Notebook: nanobody mutations against an Activator of Hsp90 ATPase-like protein

The target is an Activator of Hsp90 ATPase-like protein from Flavobacterium, possibly one domain of it. The chosen site poses a mixed chemical problem. Greasy side chains (target F60, M62, M129, M130 and M133) lie among many acids (target E35, E38, D56, D128 and D132), with a few lysines nearby. A binder has to cover the greasy part and also satisfy the charges around it.

Target sequence: MSAKIIHKTVNLKASPERVWQVLLESPYIEEWYAEFGEDLKVETDWSPGSKYRVVDKNGFGMIGKIAENVPMKTLSIEPEGMVKDHKDDFESAEAKQLKGNRETYWLSETAEGTKLDIESACSEEYADMMADMWDKALVIIKKLSEK

The binder is a nanobody, which meets the target through three loops, CDR1, CDR2 and CDR3. At the start, R30 and R32 in CDR1 pair with target acids, while F102 in CDR3 packs among target L40, V54, F60, G61 and M62.

Starting binder sequence: QVQLVESGGGLVQAGGSLRLSCAVSGRTSRIRALGWFRQAPGKEREFVATIIVIDGKTLYADSVKGRFTISRDTAKNMVFLQMNSLKIEDTALYYCAVLNVFFGVIDLSGSNVDYWGQGTQVTVSS

Computed backbone of the complex, before any changes:
Amino acid sequence: MSAKIIHKTVNLKASPERVWQVLLESPYIEEWYAEFGEDLKVETDWSPGSKYRVVDKNGFGMIGKIAENVPMKTLSIEPEGMVKDHKDDFESAEAKQLKGNRETYWLSETAEGTKLDIESACSEEYADMMADMWDKALVIIKKLSEK
Amino acid sequence: QVQLVESGGGLVQAGGSLRLSCAVSGRTSRIRALGWFRQAPGKEREFVATIIVIDGKTLYADSVKGRFTISRDTAKNMVFLQMNSLKIEDTALYYCAVLNVFFGVIDLSGSNVDYWGQGTQVTVSS
């Protein structure tokens, strides 16, 4: 199964500080995460190397780690496994296929605010769906950032 | 929130065809994948087919590939399962479902389905 990288760029009329808040902090992250899954809960302290666990109300989700966190510049998340029925799964074929994937955010300061670049891996079969999810999430991110 | 109503089940001879329908209503704006599962007596509910809303791509269980076709009428909010070359082992209660999608991954196991229909019985006789 081939991996595909989704690239998205958006210019935001907001400070890097505000954009970072919208990307990481409640209640903002839950609002745009709603495009990726129902009622998502994020469990992490955001420090590099720490666990990153995101699950929906039914215990389905992903577990991984914070690969990089340079505040207001770069956040990178590395999936390591799935969560099924509230239980971590590192050993299934599904979980092992996540190895090497990254979801990375870059912020750059601009004259009018912040440029946000995103790279997110997904399977080729689901790439159009994932790109659509990102498009809709970025509309929400922009709205929340530019309030 | 989302309601799913199946129809079209019945008794059919082996080798025959049947078309199932599912009417989808309610809060549909975040539905990403629709599909069908089935449960034969004494068996676990199993994935049959799904259609991805945004691009119409389809996925099928190996056991039905080439015989079943899932399709969608977006104007009518309907999902269909055309079942051809039916076998006795296709006998089951067939459920329409809104499949869980998590960051572009569709859960095909059936253990975390967002919404289920009530099911429609398909019985294949010799």

Numbering is sequential along each chain, not an antibody scheme. All structures and all effects on binding given here are computed by a prediction model; none is a laboratory measurement. Each mutant is compared with the reference, the best design so far, which at first is the starting design.

The first mutant is R32W. In CDR1, R32 forms salt bridges with target E35 and D132, packs on target M133 and sits near target K136, a like charge. Predicted result against the reference: equivalent. W32 loses both salt bridges but packs on target E35, G37, M129 and M133. Broad aromatic contact with the methionines may offset the lost charge pairing. The reference stays the starting design.

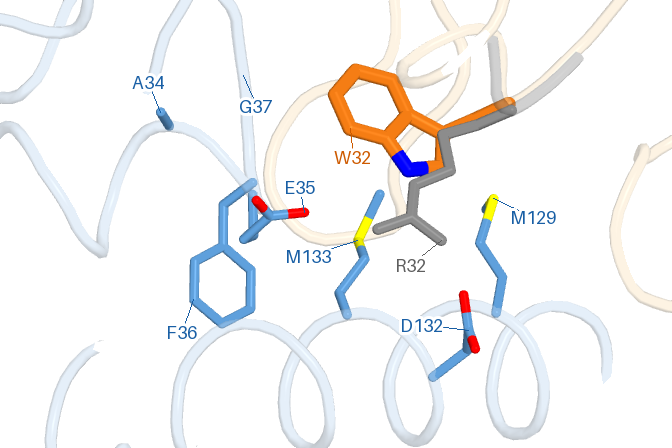
Close-up of R32W with target residues including E35, M129, D132 and M133 in blue, the old side chain in gray and the new one in orange. In every panel, a dashed line is a polar contact in that particular model; the text goes by what most predictions agree on, which may be fewer bonds.

The next mutant is I52E, in CDR2. I52 packs on target Y126 and M129. Predicted target affinity versus the reference: similar. E52 keeps only the M129 contact. Elsewhere, binder V105 gains packing on target Y126, while I54 loses M129 and D107 loses F60. These mixed changes do not clearly explain why a charged side chain costs so little here. The reference is unchanged.

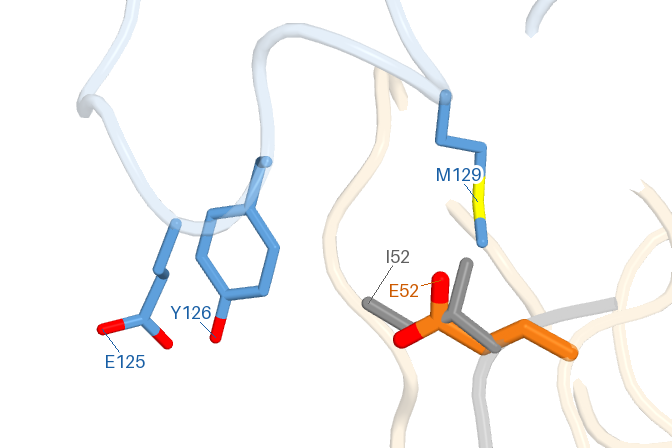
Close-up of I52E beside target E125, Y126 and M129.

Y115R comes next, near the end of CDR3, where Y115 only grazes target E38. In the Y115R mutant, the binder's modelled hold on the target is unchanged. R115 makes no steady contact, although the neighboring binder D114 now forms a salt bridge with target K57, and R30 loses its packing on target A34. A side chain that contributes little can probably be exchanged at little cost. The reference remains the starting design.

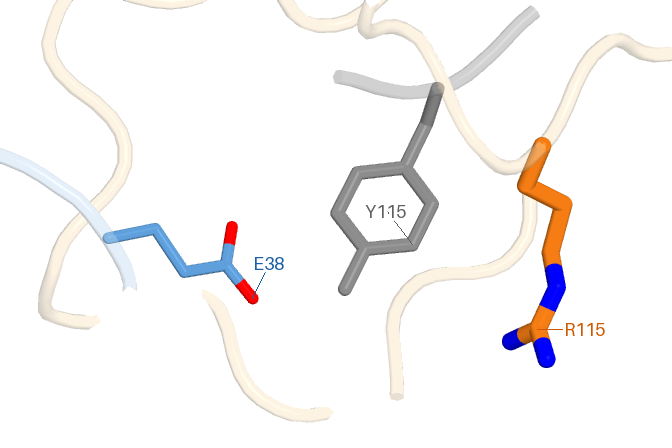
Close-up of Y115R near target E38.

D107Y+D114Y changes two CDR3 acids at once. D107 packs on target F60, and D114 sits close to target E38, acid against acid. Computed call: better, by a large margin. Y107 still packs on target F60. The side chain of Y114 hydrogen-bonds to the backbone of target E38 and to target D56, and packs on target E38, D56 and K57; its backbone also bonds to target K57. The backbones of binder N112 and V113 now bond to target N58. Removing a negative charge beside E38 and adding a polar aromatic ring is a likely reason, but the two mutations are not separated. Both are carried forward in the new reference.

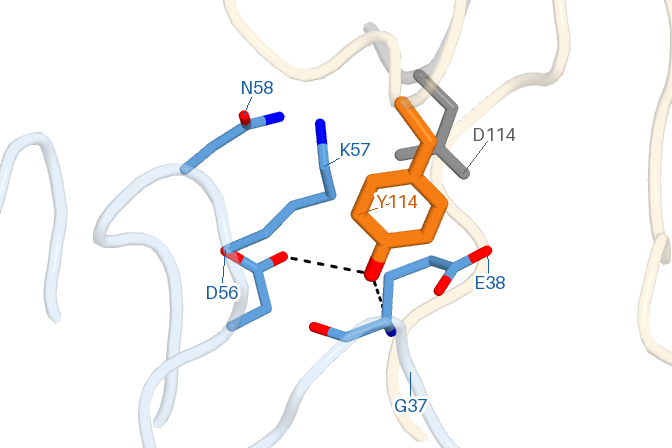
Close-up of D114Y with target G37, E38, D56, K57 and N58.

On this reference, N100R replaces a CDR3 asparagine that hydrogen-bonds to target D56. Predicted result against the reference: worse. R100 does form a salt bridge with target D56 and packs on F60. Yet binder F103 loses its backbone pairing with target F36 and its packing on F36 and L40, gaining only M62. The larger side chain may disturb its neighbors more than the new charge pair repays. The reference stays.

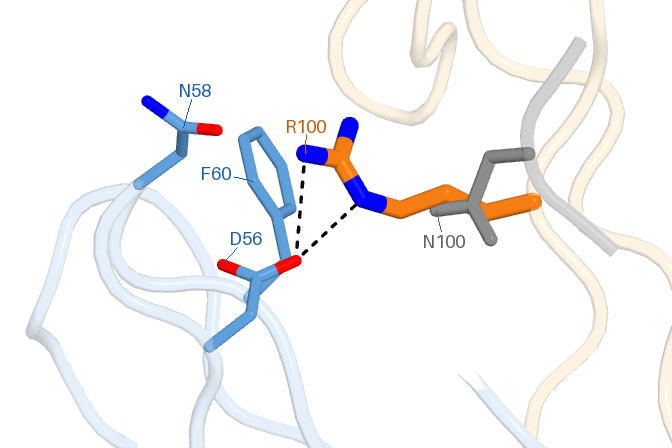
Close-up of N100R with target D56, N58 and F60.

G104V adds a side chain where CDR3 has none. G104 makes only light contact with target Y126, M129, M130 and M133. Predicted target affinity versus the reference: lower. V104 lightly touches target C122 and M130, while binder F103 loses its packing on target Y33 and L40 and its backbone pairing with F36. The added bulk probably fits poorly at this close approach. The mutation is not kept.

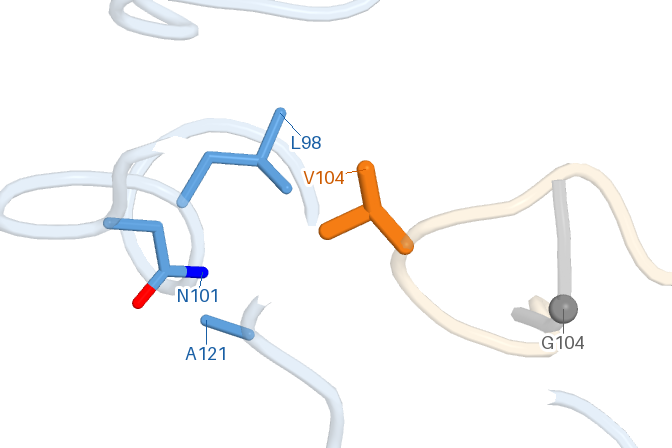
Close-up of G104V, with the old binder laid onto the new pose, beside target L98, N101 and A121.

N112S is also in CDR3. The backbone of N112 hydrogen-bonds to target N58, and its side chain packs on target F60. In the N112S mutant, the binder's modelled hold on the target is unchanged. S112 keeps both contacts, which fits the result, while surrounding contacts are both gained and lost. The reference stays.

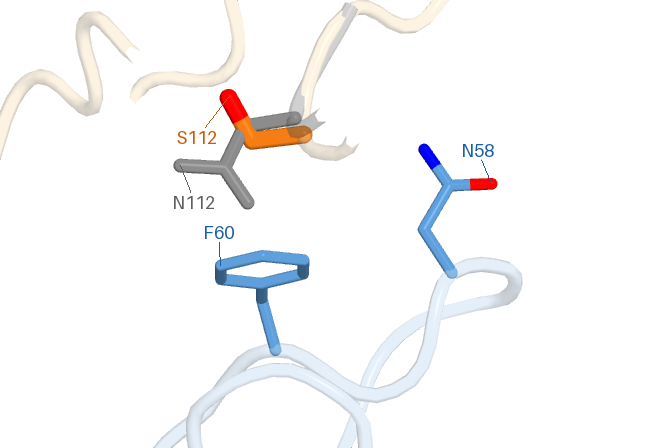
Close-up of N112S with target N58 and F60.

R32F+Y114N joins a CDR1 change to a CDR3 change. R32 holds its salt bridges to target E35 and D132 and packs on M129 and M133; Y114 has the bonds and packing around target E38, D56 and K57 described above. Computed call: much worse. F32 keeps the methionine packing but has no charge to pair with the acids. N114 is left with one hydrogen bond, to target N58. Both positions lose polar contacts, so the drop cannot be assigned to either. The reference stays.

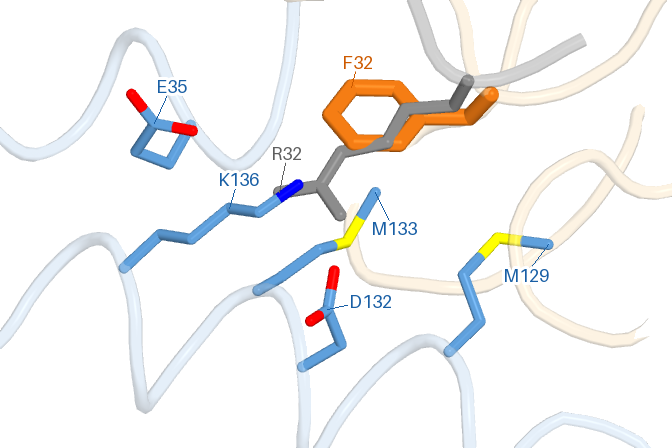
Close-up of R32F with target E35, M129, D132, M133 and K136.

D55R+V105I pairs a CDR2 change with a CDR3 change. D55 has no steady target contact in this reference, and V105 packs on target Y126. Predicted result against the reference: far worse. R55 gains a salt bridge with target D128, and I105 packs on target M82 and E94 instead of Y126. Backbone bonds from binder N112 to target N58 and from Y114 to target K57 disappear. Those losses may contribute, but the mutant does not show which mutation is responsible. Neither is kept.

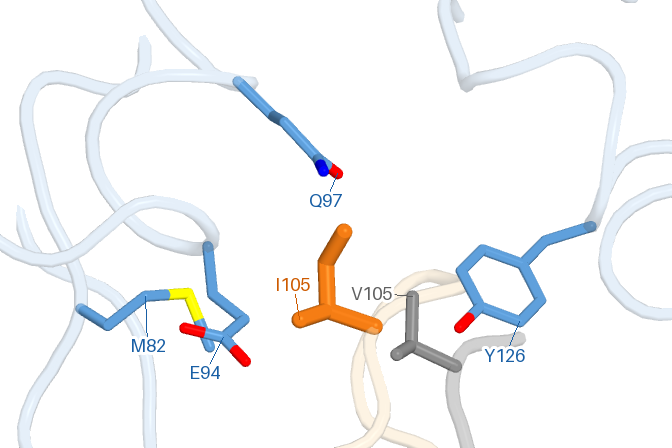
Close-up of V105I with target M82, E94, Q97 and Y126.

D55R+N100R places two arginines, one in CDR2 and one in CDR3. D55 again starts without a steady contact, and N100 hydrogen-bonds to target D56. Predicted target affinity versus the reference: lower. Both arginines find acids, R55 pairing with target D128 and R100 with D56. However, binder F103 again loses its backbone pairing with target F36, as it does with N100R alone. The result fits that earlier mutant but leaves the effect of D55R open. The reference stays.

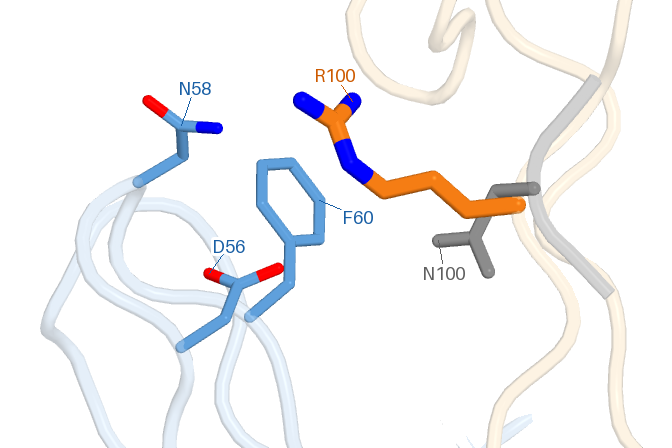
Close-up of N100R, from the D55R+N100R mutant, with target D56, N58 and F60.

R32N tests the CDR1 arginine alone on the current reference, where it bridges target E35 and D132 and packs on M129 and M133. In the R32N mutant, the binder's modelled hold on the target is weaker. N32 packs only on target M133. Asparagine is shorter and uncharged, so losing the salt bridges is a likely cause. The mutation is dropped.

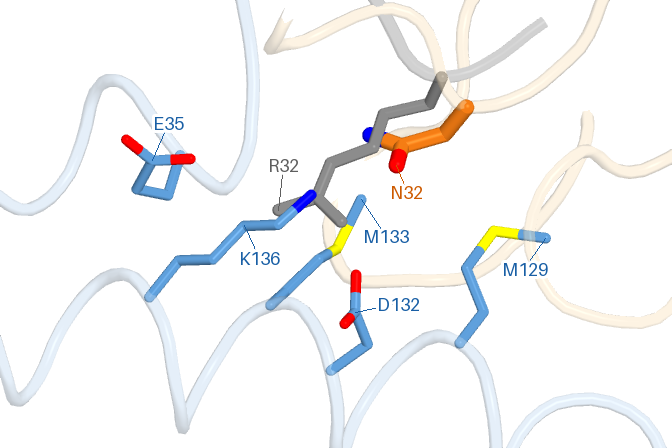
Close-up of R32N with target E35, M129, D132, M133 and K136.

R32A cuts the same side chain, with the same contacts, back further. Computed call: much worse. The model does not settle on a reliable placement for this mutant, so its contacts cannot be read. Alanine offers neither charge nor much surface, which is consistent with the drop. The reference stays.

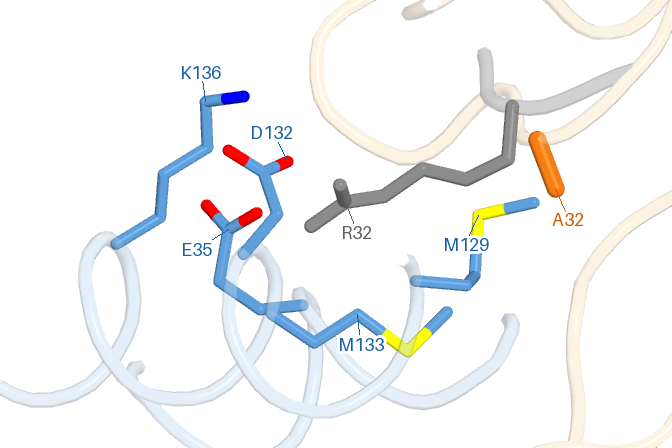
Close-up of R32A, with the mutant laid onto the earlier design's pose, near target E35, M129, D132, M133 and K136.

K57P is in CDR2, where the binder's K57 has no steady target contact in this reference. Predicted result against the reference: better. P57 packs on target E125 and Y126. Binder I52 also regains target Y126, and the backbone of S29 bonds to target K136, though N100 loses its bond to target D56. A compact, nonpolar side chain probably suits the surface beside Y126. The new reference carries D107Y, D114Y and K57P.

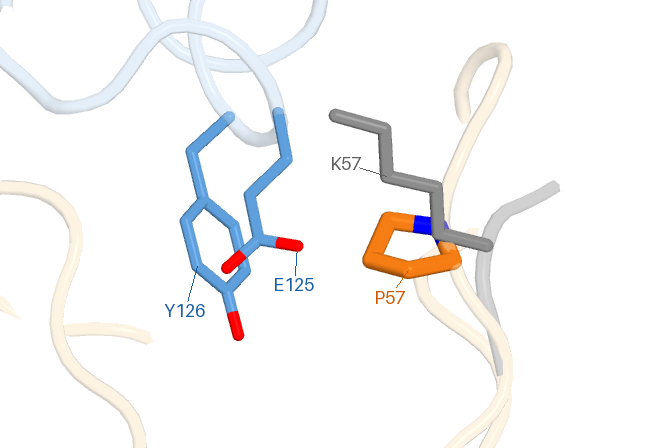
Close-up of K57P, with the old binder laid onto the new pose, beside target E125 and Y126.

I52L+N100R follows. I52 packs on target Y126 and M129, and the side chain of N100 now hydrogen-bonds to the backbone of target F36. Predicted target affinity versus the reference: lower. L52 keeps the same two contacts. R100 exchanges the F36 bond for a salt bridge with target D56 and packing on F60, while backbone bonds from binder S29 and V113 are lost. The outcome matches N100R alone, but I52L is not isolated. Neither is kept.

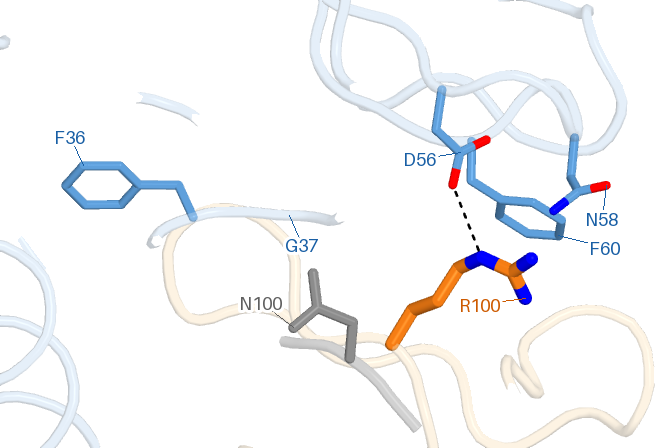
Close-up of N100R, from the I52L+N100R mutant, with target F36, G37, D56, N58 and F60.

N112S returns on the newer reference, where N112 packs on target F60. In this mutant, the binder's modelled hold on the target is unchanged. S112 keeps the F60 packing, and its backbone bonds to target N58; binder F103 loses V54. The small polar replacement again seems to preserve what matters locally. The reference stays.

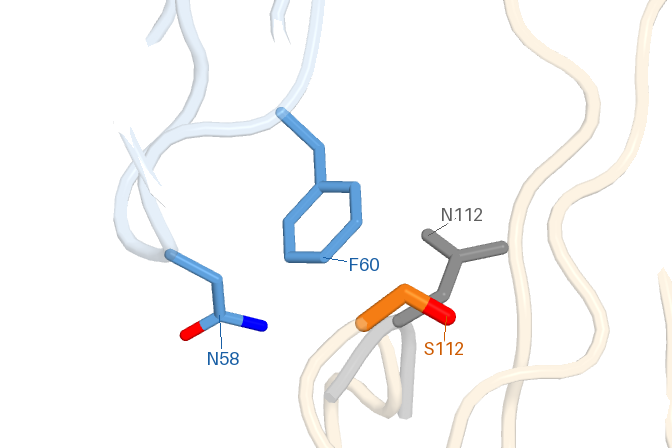
Close-up of N112S, on the newer reference, with target N58 and F60.

F103Y alters a CDR3 phenylalanine that packs on target V54 and M62. Computed call: better. Y103 keeps M62, adds packing on target P79 and hydrogen-bonds to target E103. Binder Y107 also gains a hydrogen bond to target D85. The likely advantage is that tyrosine keeps the aromatic ring and adds a hydroxyl that can bond to an acid. F103Y is carried forward.

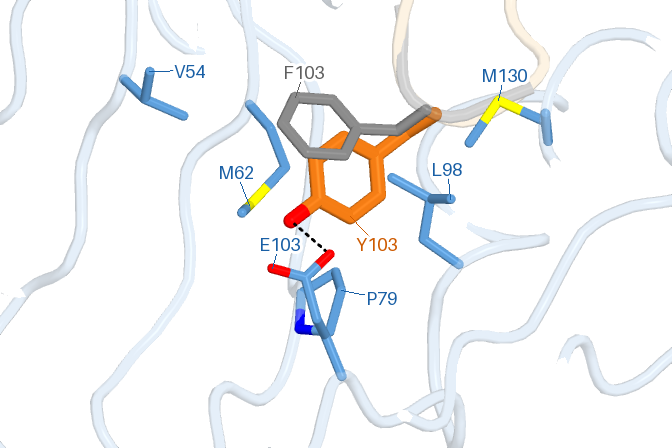
Close-up of F103Y with target V54, M62, P79, L98, E103 and M130.

The best design overall is therefore the starting binder with K57P, F103Y, D107Y and D114Y, predicted to bind far better than the start.

Final binder sequence: QVQLVESGGGLVQAGGSLRLSCAVSGRTSRIRALGWFRQAPGKEREFVATIIVIDGPTLYADSVKGRFTISRDTAKNMVFLQMNSLKIEDTALYYCAVLNVFYGVIYLSGSNVYYWGQGTQVTVSS

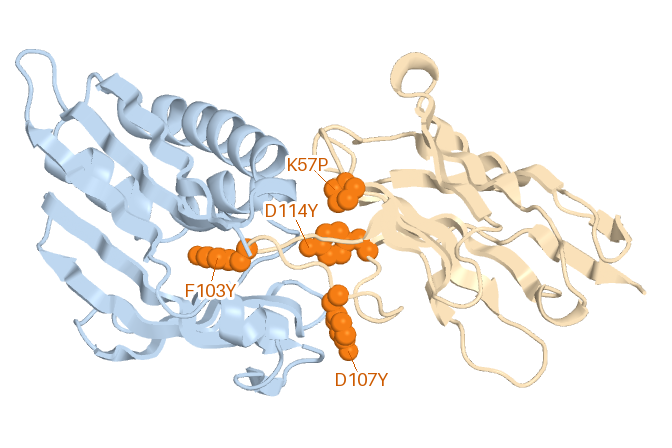
The whole final complex, target in pale blue and binder in pale orange, with the side chains that differ from the start as orange spheres.

For this target, the predictions favor a binder that combines aromatic packing with selective polar contacts. In CDR3, F102 sits in the greasy patch around target F60 and M62; it is never mutated, so its importance is inferred from contacts alone. Tyrosine suits position 103, where it reaches target E103. Tyrosines at 107 and 114 are favored as a pair over aspartates, with their separate shares unknown; an acid at 114, facing target E38, is best avoided.

In CDR1, position 32 favors arginine, which pairs with target E35 and D132. Asparagine and alanine are predicted to be worse there. Tryptophan matches arginine on the starting design but is not tried on the later references. In CDR2, proline at 57 is favored beside target Y126.

Position 100 favors asparagine: arginine lowers the prediction alone and in both pairs that include it, despite its salt bridge to target D56. A new charge pair is therefore not enough if neighboring contacts suffer. Glycine is preferred over valine at 104, and position 112 accepts serine as readily as asparagine. The separate effects of D55R, V105I and I52L remain open.